The target is the carboxymuconolactone decarboxylase-like domain-containing protein from Gimesia panareensis.

Target sequence: MEFEIQTISTAPETIRETLVSVEGKYGFLPNLLGVMSTSPEVVSAYLKLGELFEQSSLSQLEQDLVLLTISVCNECGYCTAAHSTIARMHETPTEIINQIRTNQPISNSKLEALRNFTYEIVSSKGWPSEKCKSEFLSAGYSNHQALDVVLAVGMKILSNYTNHLAGTPVDRQFETAE

Starting minibinder sequence: NELIEKTAKEVEKTAEKMSDAGDSREFRKVMKELLAEFLKEAESPEEKEEIKKIFRKLFRRKGKPMMYLQILLELQ

Backbone model:
Amino acid sequence: MEFEIQTISTAPETIRETLVSVEGKYGFLPNLLGVMSTSPEVVSAYLKLGELFEQSSLSQLEQDLVLLTISVCNECGYCTAAHSTIARMHETPTEIINQIRTNQPISNSKLEALRNFTYEIVSSKGWPSEKCKSEFLSAGYSNHQALDVVLAVGMKILSNYTNHLAGTPVDRQFETAE
Amino acid sequence: NELIEKTAKEVEKTAEKMSDAGDSREFRKVMKELLAEFLKEAESPEEKEEIKKIFRKLFRRKGKPMMYLQILLELQ
């Protein structure tokens, strides 16, 4: 089973306008979207879920933490590199990024409650412990935000599993740079 | 220190002008050229890093971190 990295000209016609828009916005087309483009439906779903998750009440740091945690838990090297790079661009402390990448506790207790809840949702297939759920709420997160984490899990399964099937190469833009 | 202050002022002024245009391709082109000019004027690696930090903060504030990554790659 092999997947080509589609370009705007090789992708199915129904998704080409969407890919043009992404390329115009970013200045490049991420390899993930090129690979996903064999299924225009996967591209559309992925982009829509990302848009909705961005609208959540989680802070930028909390959103990056959630996406990176899911990708680490699902063992997706592509998305781990991408979300590490994006978090650095958002000025998330390197120590926090490294703790997430190595599945270590974060010293800030509220962020650790979010990280652990996210990790348990993914690793347990949606059955986090009562202790984990209680700590998430006690840290000040809401039921609404718990479902926003679920939304992010759905989004990242689309990308993490696509990358597992395709062996998607990491874009140069997502390589570690100092 | 004068280069860093000049960079901060010029970047803010240019970004405000371009925001009303709404054309992401033109915004990227202009900001890439501006970054290249300031990096060329830098006399030390430390000055280059401070210039990049100014641009990174601007692009973060404009919601365009992916565009900034692409600009950096193109200038390497």

Every structure and every effect on binding described here comes from computation, not from experiment.

## Candidate 1: Leu69→Ile

Leu69, in the binder's fourth helix, rests against the target's Met89. Predicted binding strength for the Leu69→Ile variant is higher than for the starting design, making it the running best.

Ile69 keeps that contact and also reaches target Gln173, Thr176 and Glu178, while binder Leu72 settles against Glu178. Isoleucine branches closer to the backbone than leucine, a shape that probably fits this surface better.

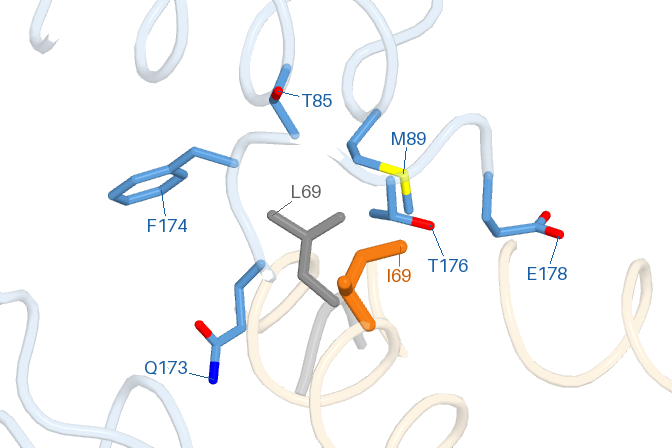
Leu69→Ile, with the old side chain in gray, the new one in orange, and target residues including Met89, Gln173, Thr176 and Glu178 in blue. Only one of the repeated predictions is pictured each time, with dashes for its possible hydrogen bonds; the description keeps to bonds found in a majority of the models.

## Candidate 2: Lys64→Leu + Leu73→Glu

Lys64, in a binder loop, grazes target Lys25, and Leu73 in helix 4 lies against target Arg172 and Gln173. My read on the prediction: probably a large loss in affinity.

The model finds no reliable placement for this binder. Glutamate could in principle pair with target Arg172, but the site may need leucine's nonpolar bulk more. Either mutation could be responsible, and neither is kept.

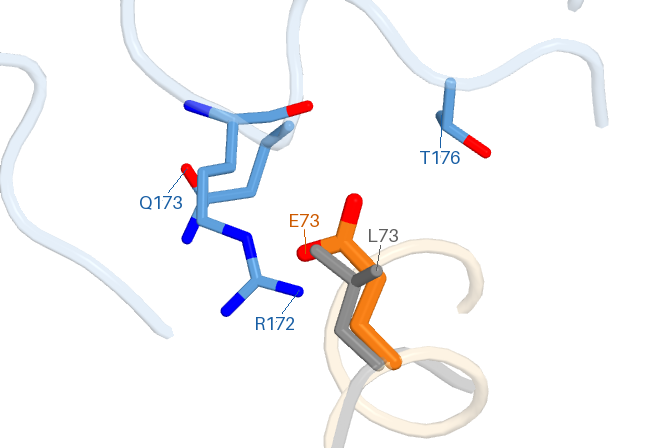
Leu73→Glu, overlaid on the earlier design's pose, with target Arg172, Gln173 and Thr176.

## Candidate 3: Lys64→Tyr + Leu72→Phe

Binder Lys64 only brushes target Lys25, while Leu72 in helix 4 leans on target Glu178. Introduced into the running best, the two aromatic residues produce a steep drop in predicted binding and are discarded.

No dependable bound structure emerges. One or both rings may be too bulky, but there are no contacts to confirm this.

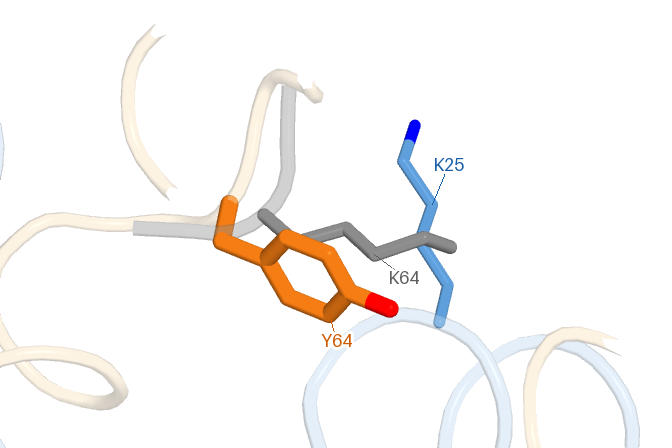
Lys64→Tyr, superimposed on the earlier design's pose, beside target Lys25.

## Candidate 4: Tyr68→Pro

Tyr68, in binder helix 4, makes marginal contact with target Met89 and Glu178. Modelled binding for the proline variant seems far weaker than for the running best, so tyrosine stays.

The binder can no longer be placed with confidence. Proline lacks the backbone amide hydrogen that holds a helix together, so it likely distorts the segment that presents most of the interface.

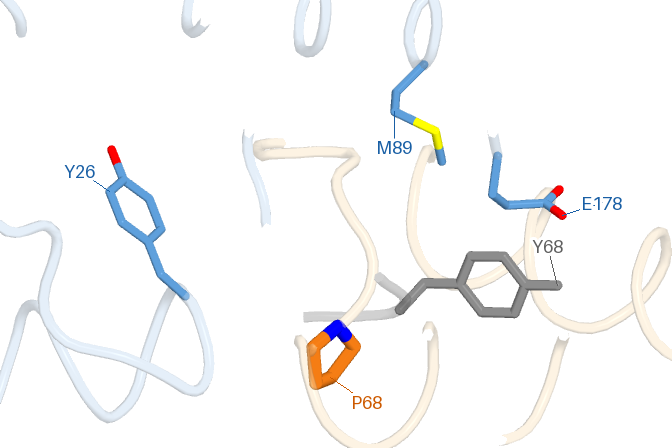
Tyr68→Pro, laid onto the earlier design's pose, with target Tyr26, Met89 and Glu178.

## Candidate 5: Arg28→Ile + Leu73→Tyr

Arg28, in binder helix 2, hardly reaches target Gly27, and binder Leu73 covers target Arg172 and Gln173. I read the computed result as a probable gain in affinity, and both mutations are carried forward.

Ile28 and Tyr73 keep the same partners. Elsewhere, binder Arg56 and Lys57 now meet target Glu91, and Arg56 also meets Glu178, although binder Ser24, Pro65 and Met66 give up some packing. Tyrosine's flat ring may suit the target's arginine and glutamine, but the credit cannot be divided between the mutations.

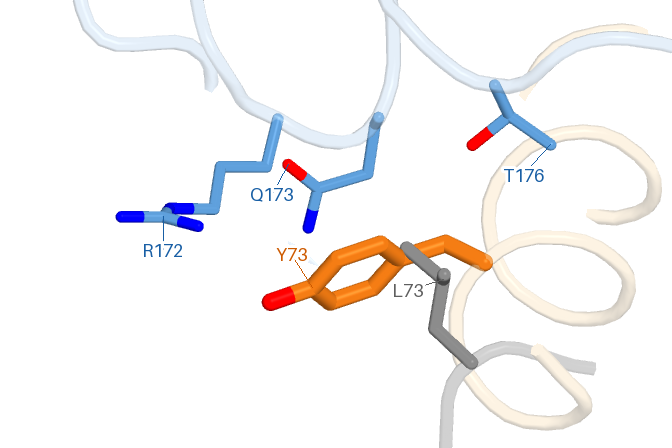
Leu73→Tyr beside target Arg172, Gln173 and Thr176.

## Candidate 6: Ile28→Leu + Tyr73→Gln

Binder Ile28 skims target Gly27, and Tyr73 lies on target Arg172 and Gln173. Placed in the running best, this pair produces a loss in predicted binding and is not retained.

Both new residues touch what the old ones did, but binder Arg56, Ile69 and Leu72 lose contact with target Glu91, Ile86 and Met89, respectively. A flexible glutamine may brace the interface less well than a ring, though Leu28 could also contribute.

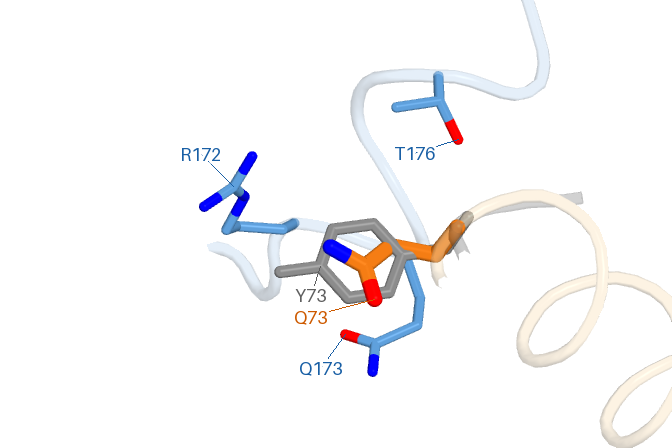
Tyr73→Gln with target Arg172, Gln173 and Thr176.

## Candidate 7: Met67→Gln + Gln70→Arg

In binder helix 4, Met67 lightly touches target Lys25 and Tyr26, while Gln70 sits against target Gly27 and Phe28 and hydrogen-bonds to Gln173. Predicted binding strength for this variant is far below that of the running best, which stands.

The model settles on no convincing complex. Arginine is longer than glutamine and its side chain cannot accept a hydrogen bond, so it may fit poorly here. The part played by Gln67 is unresolved.

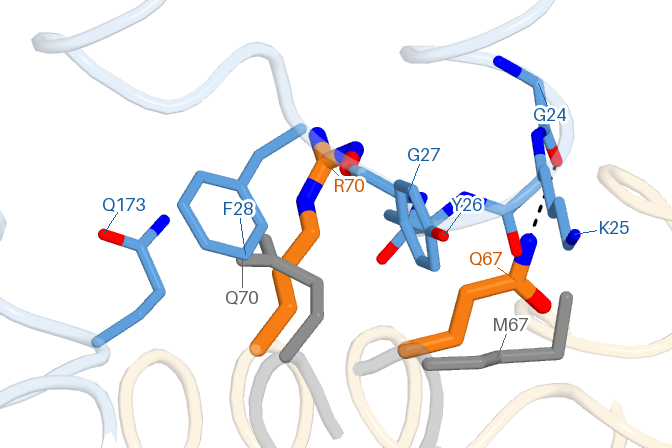
Met67→Gln + Gln70→Arg with target Lys25, Tyr26, Gly27, Phe28 and Gln173.

## Candidate 8: Met67→Ser + Tyr73→Glu

Binder Met67 sits at the edge of target Lys25 and Tyr26, and Tyr73 rests on target Arg172 and Gln173. The calculation points to a large loss in affinity, so both mutations are dropped.

The bound arrangement is too uncertain to interpret. Both candidates with Glu73 have now fared badly, suggesting that an opposite charge near target Arg172 cannot replace packing, although each carries another mutation.

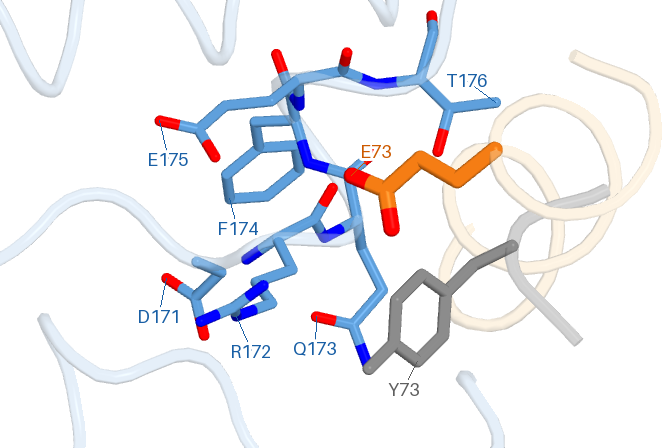
Tyr73→Glu, overlaid on the earlier design's pose, with target residues Asp171 through Thr176.

## Candidate 9: Ala21→Lys + Ser24→Tyr

Ala21, in a binder loop, has no lasting target contact, and Ser24 in helix 2 just reaches the target's Gly24. Added to the running best, these mutations produce a gain in predicted binding, and both are kept.

Binder Tyr24 hydrogen-bonds to target Glu23 and lies across Glu23, Gly24 and Gly27. Binder Met67 also gains a backbone-to-backbone hydrogen bond with target Tyr26. Glycines leave the target's backbone exposed, plausibly making a good seat for a ring. Lys21 remains off the interface, though its effect is not tested separately.

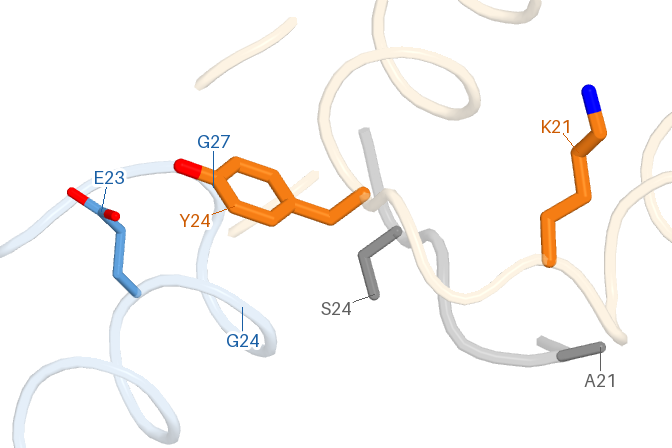
Ala21→Lys + Ser24→Tyr with target Glu23, Gly24 and Gly27.

## Candidate 10: Glu49→Arg + Lys57→Arg

In binder helix 3, Glu49 has no steady partner on the target, while Lys57 touches target Glu91. Computed binding strength seems higher than for the running best, and this candidate takes its place.

Arg57 adds a salt bridge to Glu91, and binder Gln70 now packs against target Gln173. Arg49 makes no stable contact, but replacing an acid with a base may help the helix approach the target's glutamates. Either mutation, or both, could account for the gain.

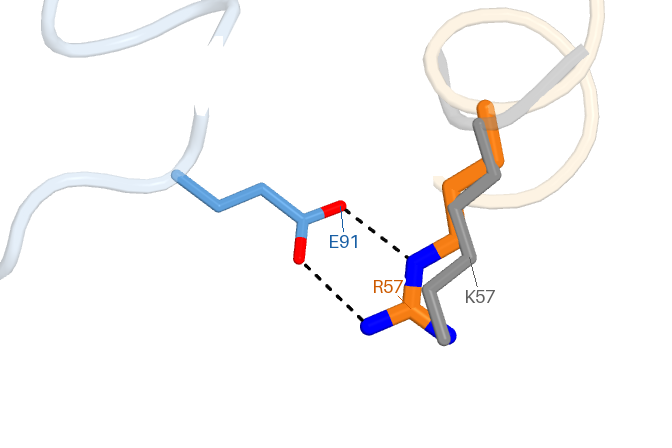
Lys57→Arg beside target Glu91.

## Candidate 11: Pro65→Ile

Pro65, at the start of binder helix 4, rests on target His90. My read on this prediction: probably no real difference in affinity, so proline stays.

Ile65 touches both target Met89 and His90, and binder Ile69 and Leu72 pick up target Ile86 and Met89, respectively. The extra contacts do not explain the level result; perhaps they only offset the loss of proline's rigidity, which often suits a helix's first turn.

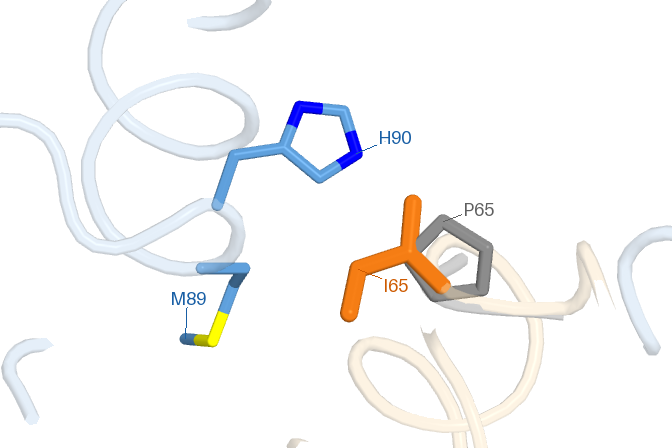
Pro65→Ile with target Met89 and His90.

## Candidate 12: Lys17→Ile + Gln70→Ser

Lys17, in binder helix 1, makes no steady target contact. Binder Gln70 touches target Gly27, Phe28 and Gln173, hydrogen-bonding to the last. Introduced into the running best, the pair produces a large loss in modelled binding and is set aside.

Ser70 retains only Gly27, and Ile17 finds no partner on the target. Serine is probably too short to span the gap that glutamine fills, though this candidate alone cannot assign the blame.

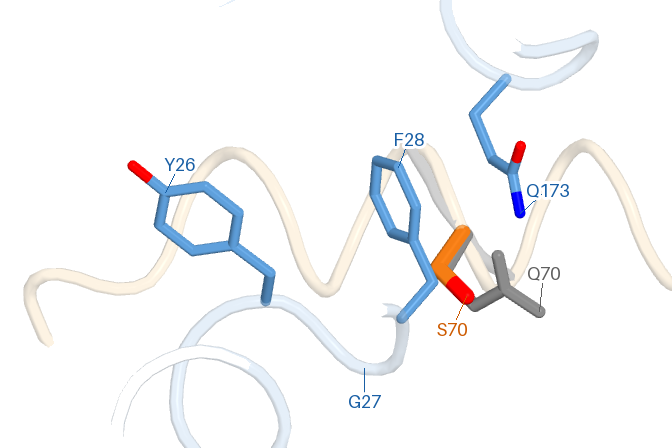
Gln70→Ser with target Tyr26, Gly27, Phe28 and Gln173.

## Candidate 13: Thr7→Val + Gln70→Ser

Thr7, also in binder helix 1, lies outside the interface, whereas Gln70 links target Gly27 and Phe28 with Gln173. Predicted binding for this variant seems weaker than for the running best, which is unchanged.

Val7 stays clear of the target. Ser70 trades glutamine's contacts for a hydrogen bond to the backbone of target Tyr26. Binder Ile69 gains target Thr176, but binder Met67 and Tyr68 lose their hydrogen bonds to target Tyr26 and Glu178, respectively. The shared serine looks a likely cause.

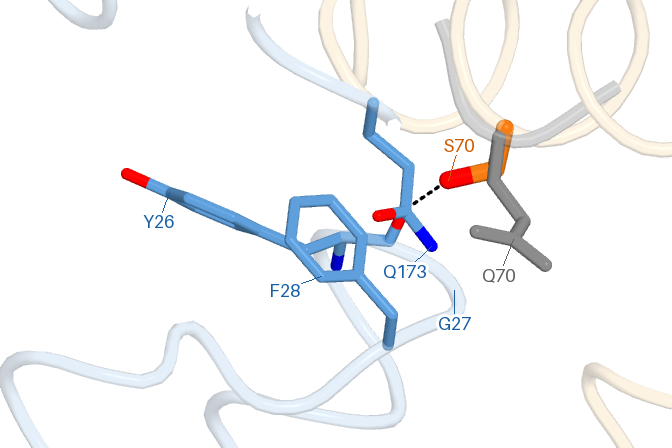
Gln70→Ser among target Tyr26, Gly27, Phe28 and Gln173.

## Candidate 14: Met67→Trp + Ile69→Phe

Binder Met67 bonds through its backbone to target Tyr26, and Ile69 nestles against target Thr85, Met89 and Gln173. The expected effect is a large loss in affinity, and neither mutation is adopted.

Phe69 keeps the same partners, but Trp67 instead hydrogen-bonds to the backbone of target Gly24 and touches Gly27. Although binder Leu72 gains target Thr176, Arg56 loses its packing against target Glu91 and Glu178, and Pro65 leaves target His90. The added bulk may lever the binder out of position.

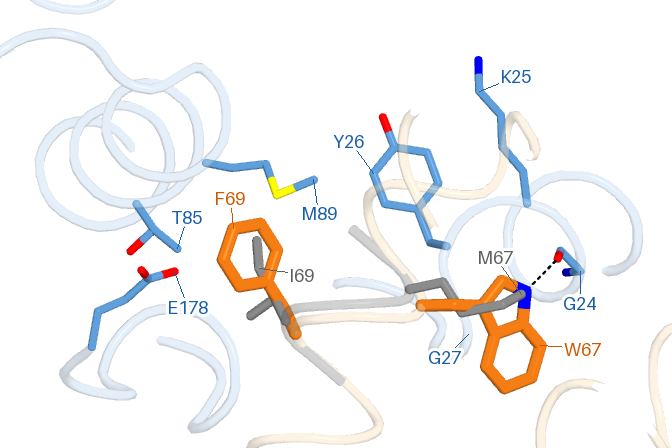
Met67→Trp + Ile69→Phe with target residues including Gly24, Tyr26, Gly27, Thr85 and Met89.

## Candidate 15: Met66→Val + Leu72→Tyr

Met66, in binder helix 4, sits among target Tyr26, Phe28, Ile86 and Phe174, and Leu72 contacts target Glu178. In the running best, these mutations produce a sharp fall in predicted binding, so both are left behind.

No trustworthy placement is found. Valine is short and less favorable in helices, and probably cannot reach into this hydrophobic pocket. A ring at position 72, also present in candidate 3, may add to the problem.

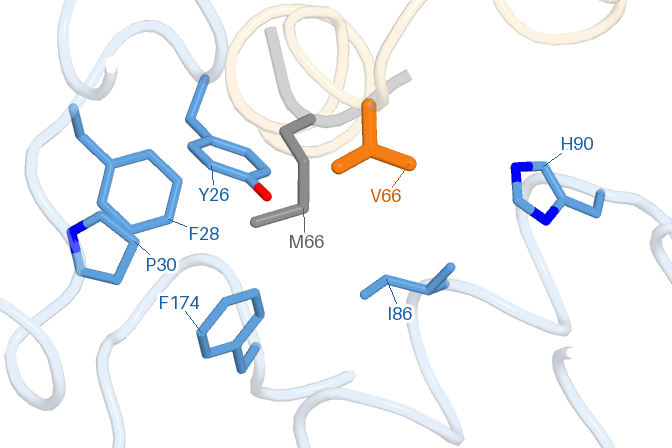
Met66→Val with target residues including Tyr26, Phe28, Ile86 and Phe174.

## Candidate 16: Gln70→Ser

Here binder Gln70, which contacts target Gly27 and Phe28 and hydrogen-bonds to Gln173, changes alone. Modelled binding strength is lower than for the running best, so glutamine remains.

Ser70 again bonds to the backbone of target Tyr26, while binder Met67 loses its own bond there and Ile28 leaves target Gly27. Serine alone is enough to cause a loss, likely through its shorter reach. The steeper fall in candidate 12 hints at an added cost from Lys17→Ile, which that residue's contacts do not explain.

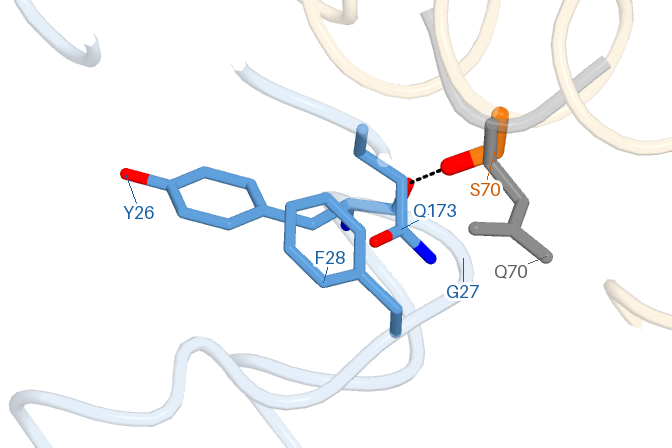
Gln70→Ser beside target Tyr26, Gly27, Phe28 and Gln173.

## Candidate 17: Met66→Glu + Met67→Ile

Binder Met66 occupies the pocket of target Tyr26, Phe28, Ile86 and Phe174, and Met67 shares a backbone hydrogen bond with Tyr26. I read the prediction as a large loss in affinity, leaving the running best in place.

The model cannot dock this variant reliably. Burying a charge among nonpolar residues is probably costly, and the branched Ile67 might also disturb the backbone bond.

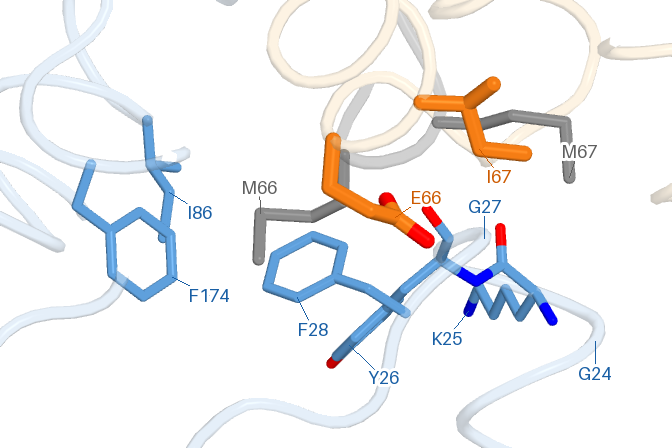
Met66→Glu + Met67→Ile, laid onto the earlier design's pose, with target residues including Tyr26, Phe28, Ile86 and Phe174.

## What the target wants from a binder

The overall best is candidate 10, which carries Ala21→Lys + Ser24→Tyr + Arg28→Ile + Glu49→Arg + Lys57→Arg + Leu69→Ile + Leu73→Tyr. It is predicted to bind far better than the starting design, with a confidently modelled interface.

Final sequence: NELIEKTAKEVEKTAEKMSDKGDYREFIKVMKELLAEFLKEAESPEEKREIKKIFRRLFRRKGKPMMYIQILYELQ

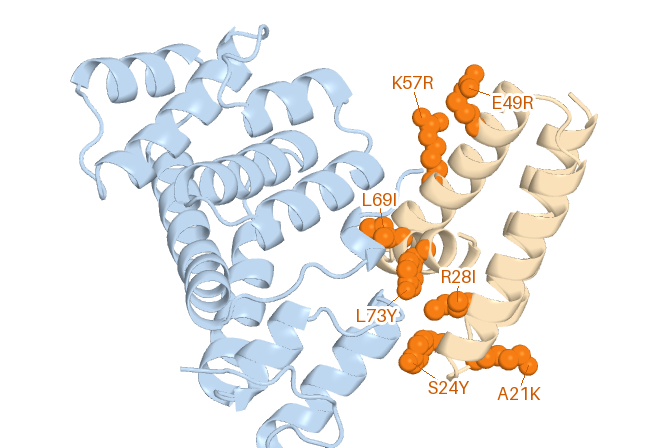
The final complex, with the target in pale blue, the binder in pale orange, and side chains that differ from the start as orange spheres.

The predictions favor an interface centered on binder helix 4. Position 66 suits a long, nonpolar methionine in the pocket of target Tyr26, Phe28, Ile86 and Phe174, with the backbone of residue 67 bonded to Tyr26. Position 69 prefers isoleucine to leucine against target Met89, and position 70 prefers glutamine to serine for bridging target Phe28 and Gln173; single mutations support both preferences. Tyrosine at 73 appears to suit target Arg172 and Gln173.

Around this core, the favored design lays Tyr24 over target Gly24 and Gly27 and meets the target's acids with arginines: binder Arg25 pairs with Glu23, Arg56 with Glu91 and Glu178, and Arg57 with Glu91.

The predictions argue against proline at binder position 68 and serine at 70. With less certainty, because these mutations come in pairs, they also disfavor a short or charged residue at 66, replacing Lys64 or Met67, arginine at 70, aromatic rings at 69 or 72, and glutamate or glutamine at 73.